The target is a low molecular weight protein arginine phosphatase from Cyanobacteriota.

Target sequence: MKILFVCDGNICRSPTAATFFCSILENGSIEVRSAGIYASEGQPMINKMQQTLAEYGFSVEHCSQKISSENLAWADLIFTMTRPQKFLLISMVPAIADKVYTIQEYIGHPAQDIPVPHGETLQAYRQCAEFIQRSCVLLYRELCQAGCDRNK

Starting minibinder sequence: SYISARLLRRINTLSYIVLMAQLKTGSIEELERRLRRLIRKRGYAGSEEMREIYEDMIEAYERALAARRAAQ

Every structure here is a prediction, and all statements about binding derive from those predictions rather than from measurement.

The starting design is the initial reference, the best design so far on which each mutant is built and against which it is judged. R34K alters a residue in binder helix 3 that forms a salt bridge with target D98 and lies near the like charge of target K99. Computed binding is essentially unchanged, and the reference stays. Lysine keeps the salt bridge, which may be what matters here, while a backbone hydrogen bond gained at target K152 accompanies contacts lost at V93 and A95.

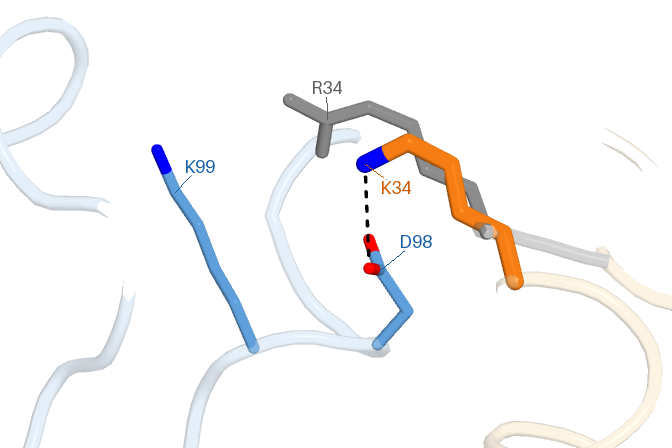
R34K beside target D98 and K99, with the old side chain gray, the new one orange and target residues blue. These views use one predicted model apiece and draw its polar contacts as dashes; some don't hold up in repeat predictions, and the text doesn't count them.

L38H replaces a helix 3 leucine that rests against target A97 and D98. The mutant is predicted to bind far worse, and no reliable bound arrangement emerges. A polar ring is probably a poor replacement for leucine's nonpolar shape.

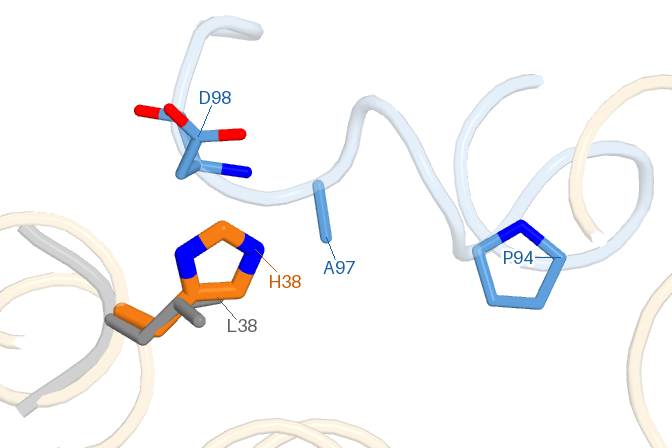
L38H overlaid on the reference pose, with target P94, A97 and D98.

L38I/I53M changes the same leucine together with a helix 4 isoleucine that contacts target I90, S91 and P94. Computed binding drops sharply, again without a dependable pose. Both side chains remain hydrophobic, which suggests that shape matters, although neither substitution can be singled out.

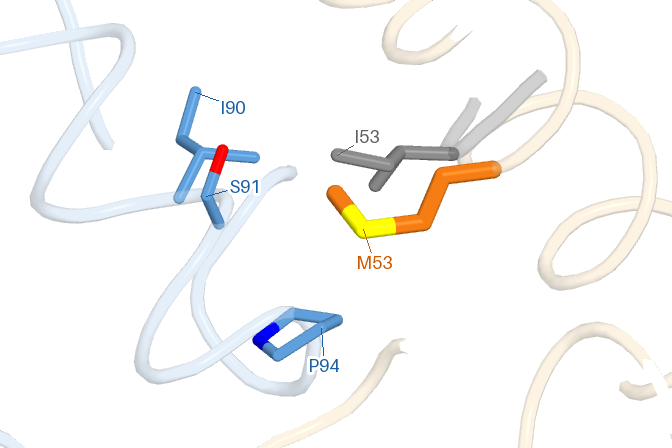
I53M overlaid on the reference pose, with target I90, S91 and P94.

In binder helix 2, S15I replaces a serine that touches target V93 and hydrogen-bonds to the backbone of A95. The substitution is predicted to be severely damaging, leaving the binder's placement uncertain. Isoleucine has no hydroxyl to offer the backbone and may be too bulky for so close an approach.

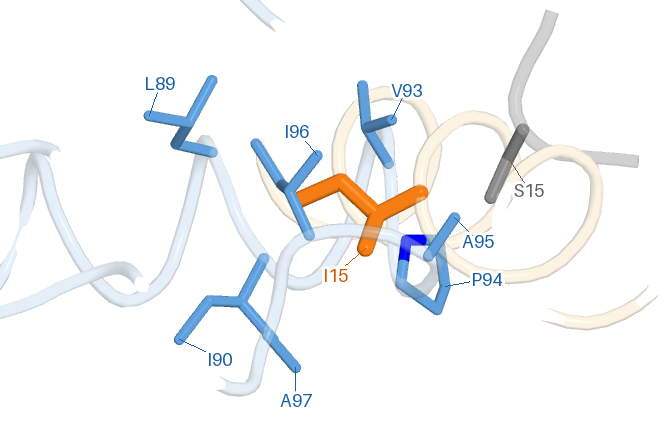
S15I overlaid on the reference pose, with target residues including V93, P94 and A95.

I53L/Y61F alters two helix 4 residues, the isoleucine lying against target I90, S91 and P94 and a tyrosine that only grazes A95. This mutant scores far below the reference and yields no credible complex. Either the shifted branch or the missing hydroxyl could be responsible.

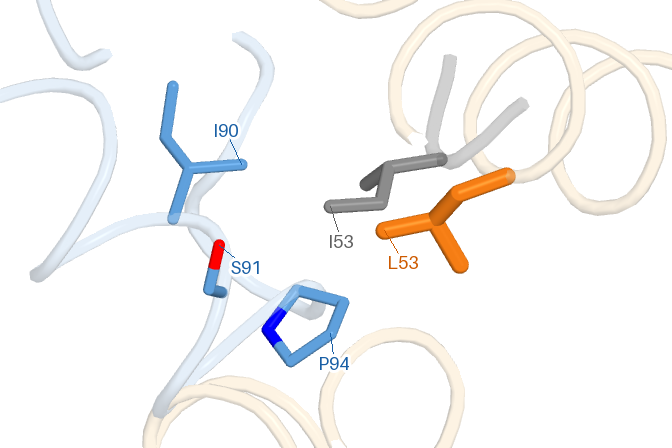
I53L overlaid on the reference pose, with target I90, S91 and P94.

R10L/R37K replaces a helix 1 arginine at the edge of target P94 and a helix 3 arginine salt-bridged to D98. Predicted binding is much worse, with no settled pose. Lysine retains the charge but has less reach, while leucine removes a charge altogether; their effects cannot be separated.

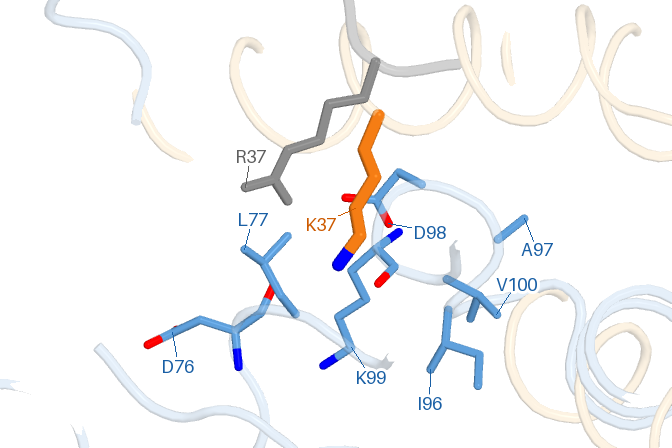
R37K overlaid on the reference pose, with target residues including A97, D98 and K99.

Y61F alone removes the hydroxyl from the binder tyrosine that brushes target A95. Computed binding falls steeply, and the complex is not confidently placed. This substitution could therefore account for the earlier I53L/Y61F result. So slight a target contact does not explain the loss, and the hydroxyl may instead support the binder's own structure.

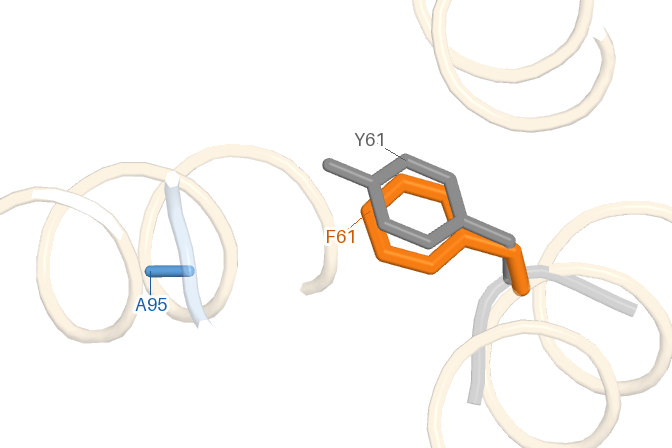
Y61F overlaid on the reference pose, with target A95.

L19N puts an amide in place of a helix 2 leucine that covers target A95. The mutant is predicted to bind much worse and has no trustworthy pose. The shorter, polar asparagine plausibly makes a poor partner for the alanine methyl group.

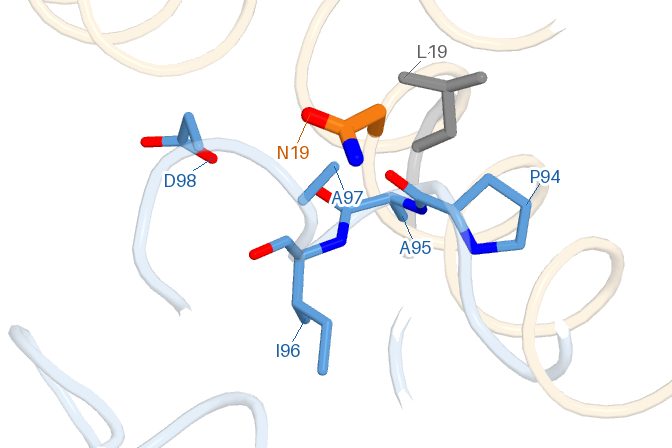
L19N overlaid on the reference pose, with target P94 through D98.

M20E introduces a negative charge in helix 2, where the methionine has no persistent contact with the target. Computed binding goes up greatly, and the mutant becomes the reference. E20 makes no steady contact either, but the interface shifts: binder I17 meets target S69, V18 reaches A73, and Q22 hydrogen-bonds to K99. Meanwhile, binder I11 and L38 loosen from P94 and A97, respectively, and R37 loses its salt bridge to D98. The benefit appears indirect, perhaps arising from how helix 2 is seated.

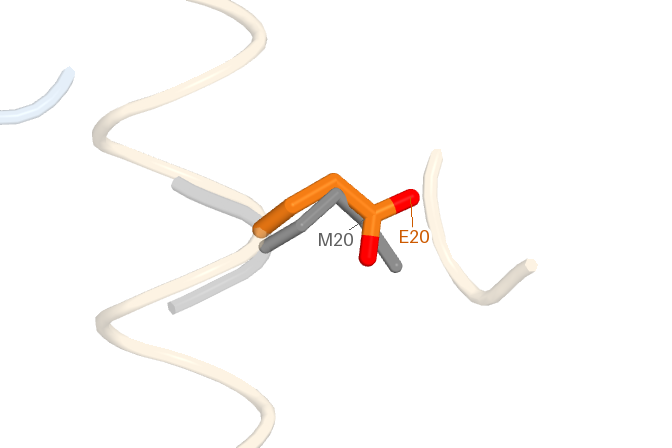
M20E with the earlier binder overlaid on the mutant's pose, and no target residue near enough to draw.

E30T removes a helix 3 carboxylate that lies near the like charge of target D76. The substitution is predicted to be advantageous and is carried forward. Threonine forms no lasting target contact, so relief of electrostatic repulsion is the likely reason.

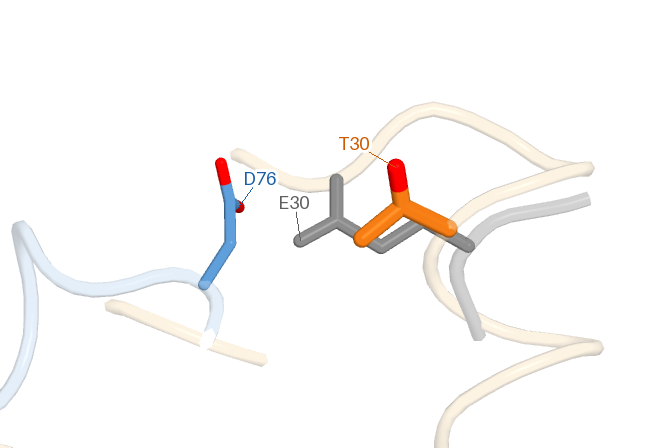
E30T with target D76.

A21I enlarges a helix 2 alanine that lightly touches target A73. The mutant scores far below the reference, with no convincing bound pose. A branched side chain may not fit where the two surfaces approach.

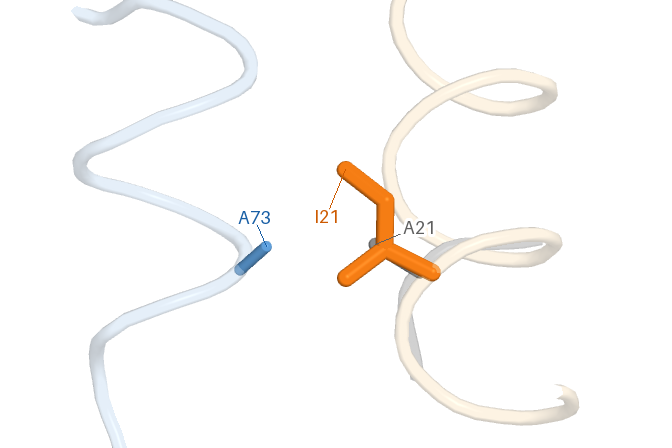
A21I overlaid on the reference pose, with target A73.

I17E/Y44K replaces a helix 2 isoleucine resting on target S69 and a helix 3 tyrosine with no regular target contact. Computed binding goes up, and both substitutions enter the reference. E17 keeps the contact with S69 and adds a hydrogen bond to it, binder L14 gains contact with S68, and K44 stays clear of the interface. A carboxylate suits a serine hydroxyl, but the gain cannot be assigned to either substitution alone.

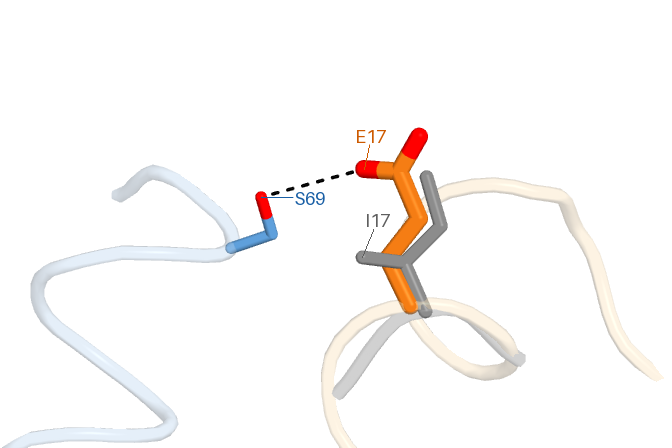
I17E with target S69.

V18L/Y54K changes a helix 2 valine nestled among target S69, L72, A73, V93 and A95, along with a helix 4 tyrosine lying on A97. The pair is predicted to be highly damaging. Of the valine's partners, L18 retains only A73, and K54 scarcely reaches A97. Binder E17 also loses S69, and Q22 its hydrogen bond to the A95 backbone. The longer leucine may displace helix 2, though loss of the aromatic ring could contribute as well.

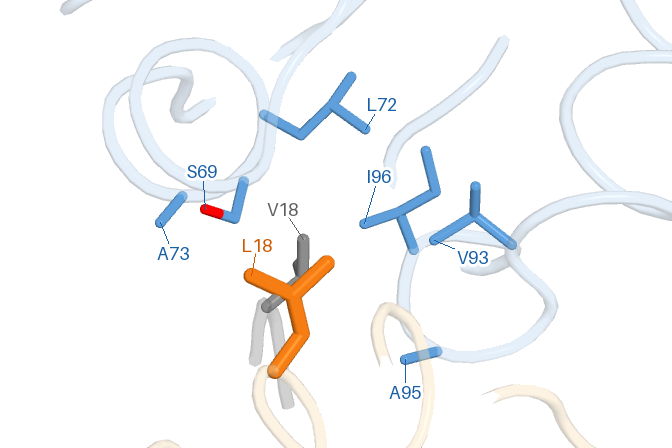
V18L with target S69, L72, A73, V93, A95 and I96.

N12Y replaces the binder loop asparagine that hydrogen-bonds to the backbone of target M92. Computed binding goes down. Tyrosine lies against M92 without forming that bond, and the packing apparently does not compensate.

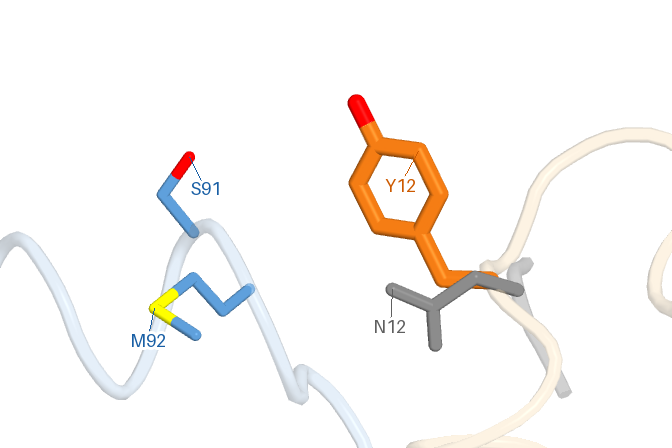
N12Y with target S91 and M92.

L14F/E17H alters two helix 2 residues, a leucine touching target S68, S69, L72 and V93 and the glutamate bonded to S69. The mutant is predicted to bind worse. F14 keeps the leucine's partners, whereas H17 only skims S69. The lost hydrogen bond is a plausible cause, but a cost from the larger ring at position 14 is not excluded.

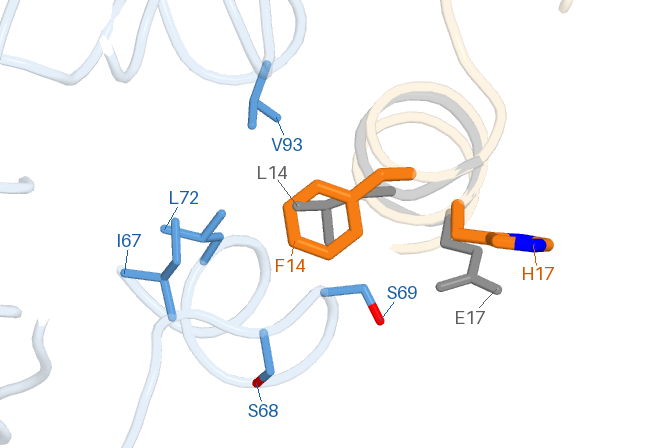
L14F/E17H with target I67, S68, S69, L72 and V93.

I11V/E17G shortens a loop isoleucine in marginal contact with target P94 and removes the glutamate side chain that engages S69. It scores far below the reference. V11 remains marginal, and G17 gives up the hydrogen bond and most of the contact with S69. Glycine may also destabilize helix 2, although the two substitutions are not tested apart.

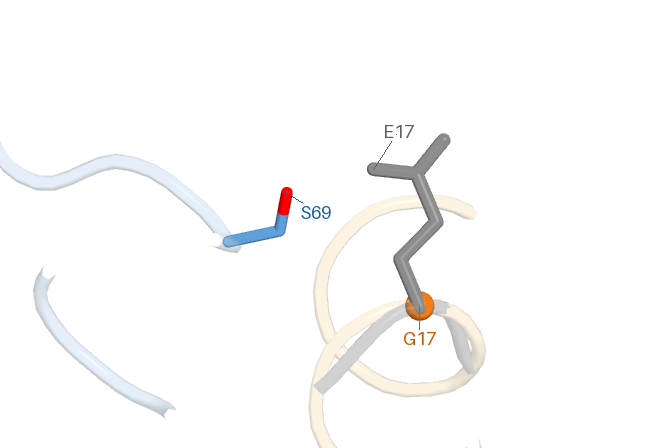
E17G with target S69.

M50Q exchanges a helix 4 methionine that contacts target P94 for a polar residue of similar length. The substitution is predicted to be tolerated, with no clear gain, and is not retained. Glutamine leaves P94 and just brushes I90. The methionine contact seems dispensable, perhaps because binder I53 and M57 also cover the proline.

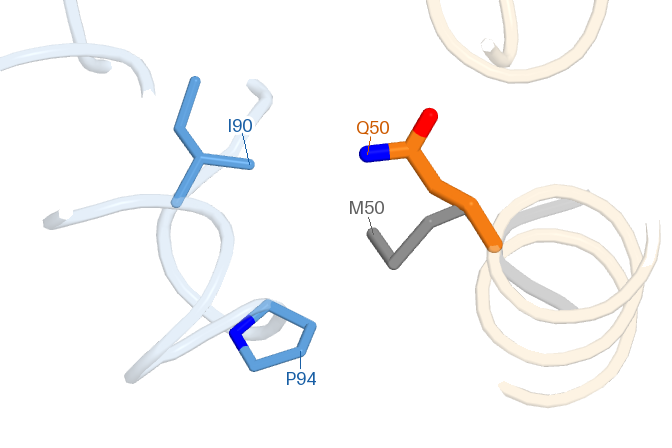
M50Q with target I90 and P94.

N12L places a nonpolar side chain of similar size at the binder position hydrogen-bonded to the target M92 backbone. Computed binding goes down sharply. Like tyrosine, leucine contacts M92 without making the bond, so both mutants point to a need for the asparagine's compact polar group.

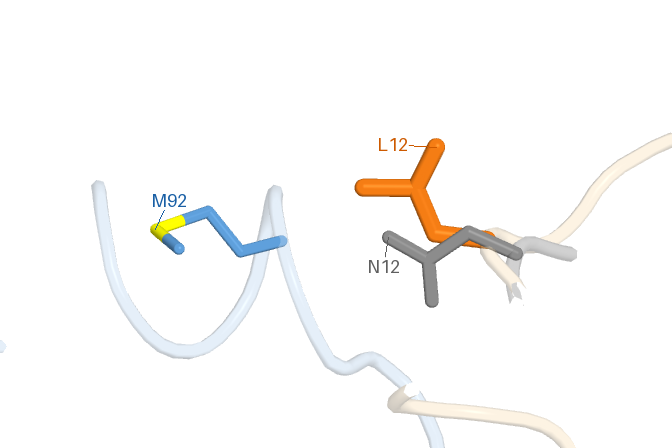
N12L with target M92.

L19Y introduces an aromatic ring in place of the binder leucine over target A95. The mutant is predicted to bind far worse. Y19 still touches A95, but binder M50 loses P94 while L38 and K41 gain contacts around A97 to V100, suggesting a shifted fit. Taken with L19N, this implies a preference for a medium-sized aliphatic side chain.

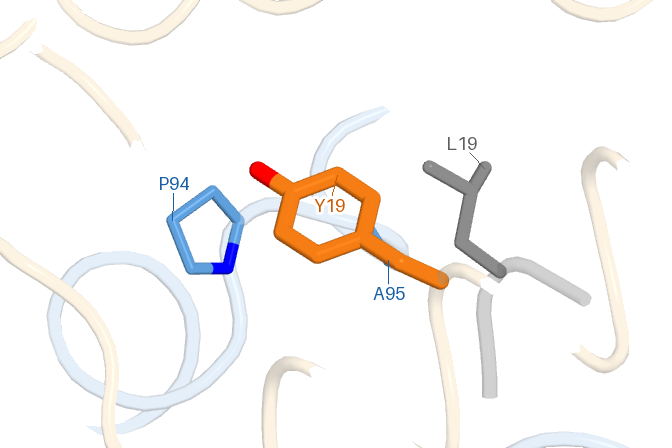
L19Y with target P94 and A95.

The best design overall carries I17E/M20E/E30T/Y44K. It has a confidently modelled interface and is predicted to bind far better than the starting design.

Its sequence is: SYISARLLRRINTLSYEVLEAQLKTGSIETLERRLRRLIRKRGKAGSEEMREIYEDMIEAYERALAARRAAQ

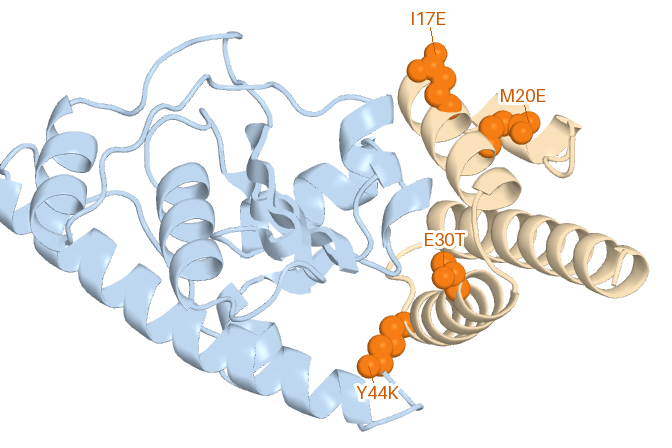
The whole final complex, with the target pale blue, the binder pale orange and side chains that differ from the start as orange spheres.

For this target, the predictions favor close, compact packing on the surface formed by L72, A73 and V93 through A97. Binder helix 2 carries much of this interface, with aliphatic L14, V18 and L19 and small residues at 15 and 21. From helix 4, I53 and M57 cover target P94 and Y54 covers A97, while position 50 tolerates glutamine. Polar groups are favored around this patch: binder N12 for the M92 backbone, S15 and Q22 for the A95 backbone, and probably E17 for S69. A positive side chain at binder position 34 pairs with target D98, with lysine and arginine scoring alike in the starting design.

The predictions also favor neutral threonine over glutamate at binder position 30, near target D76, and glutamate at position 20 despite its lack of direct contact. They argue against added bulk at 15, 19 and 21, and possibly 18; against polar replacements for L19 or L38; against trading the N12 hydrogen bond for hydrophobic contact; and against removing the Y61 hydroxyl.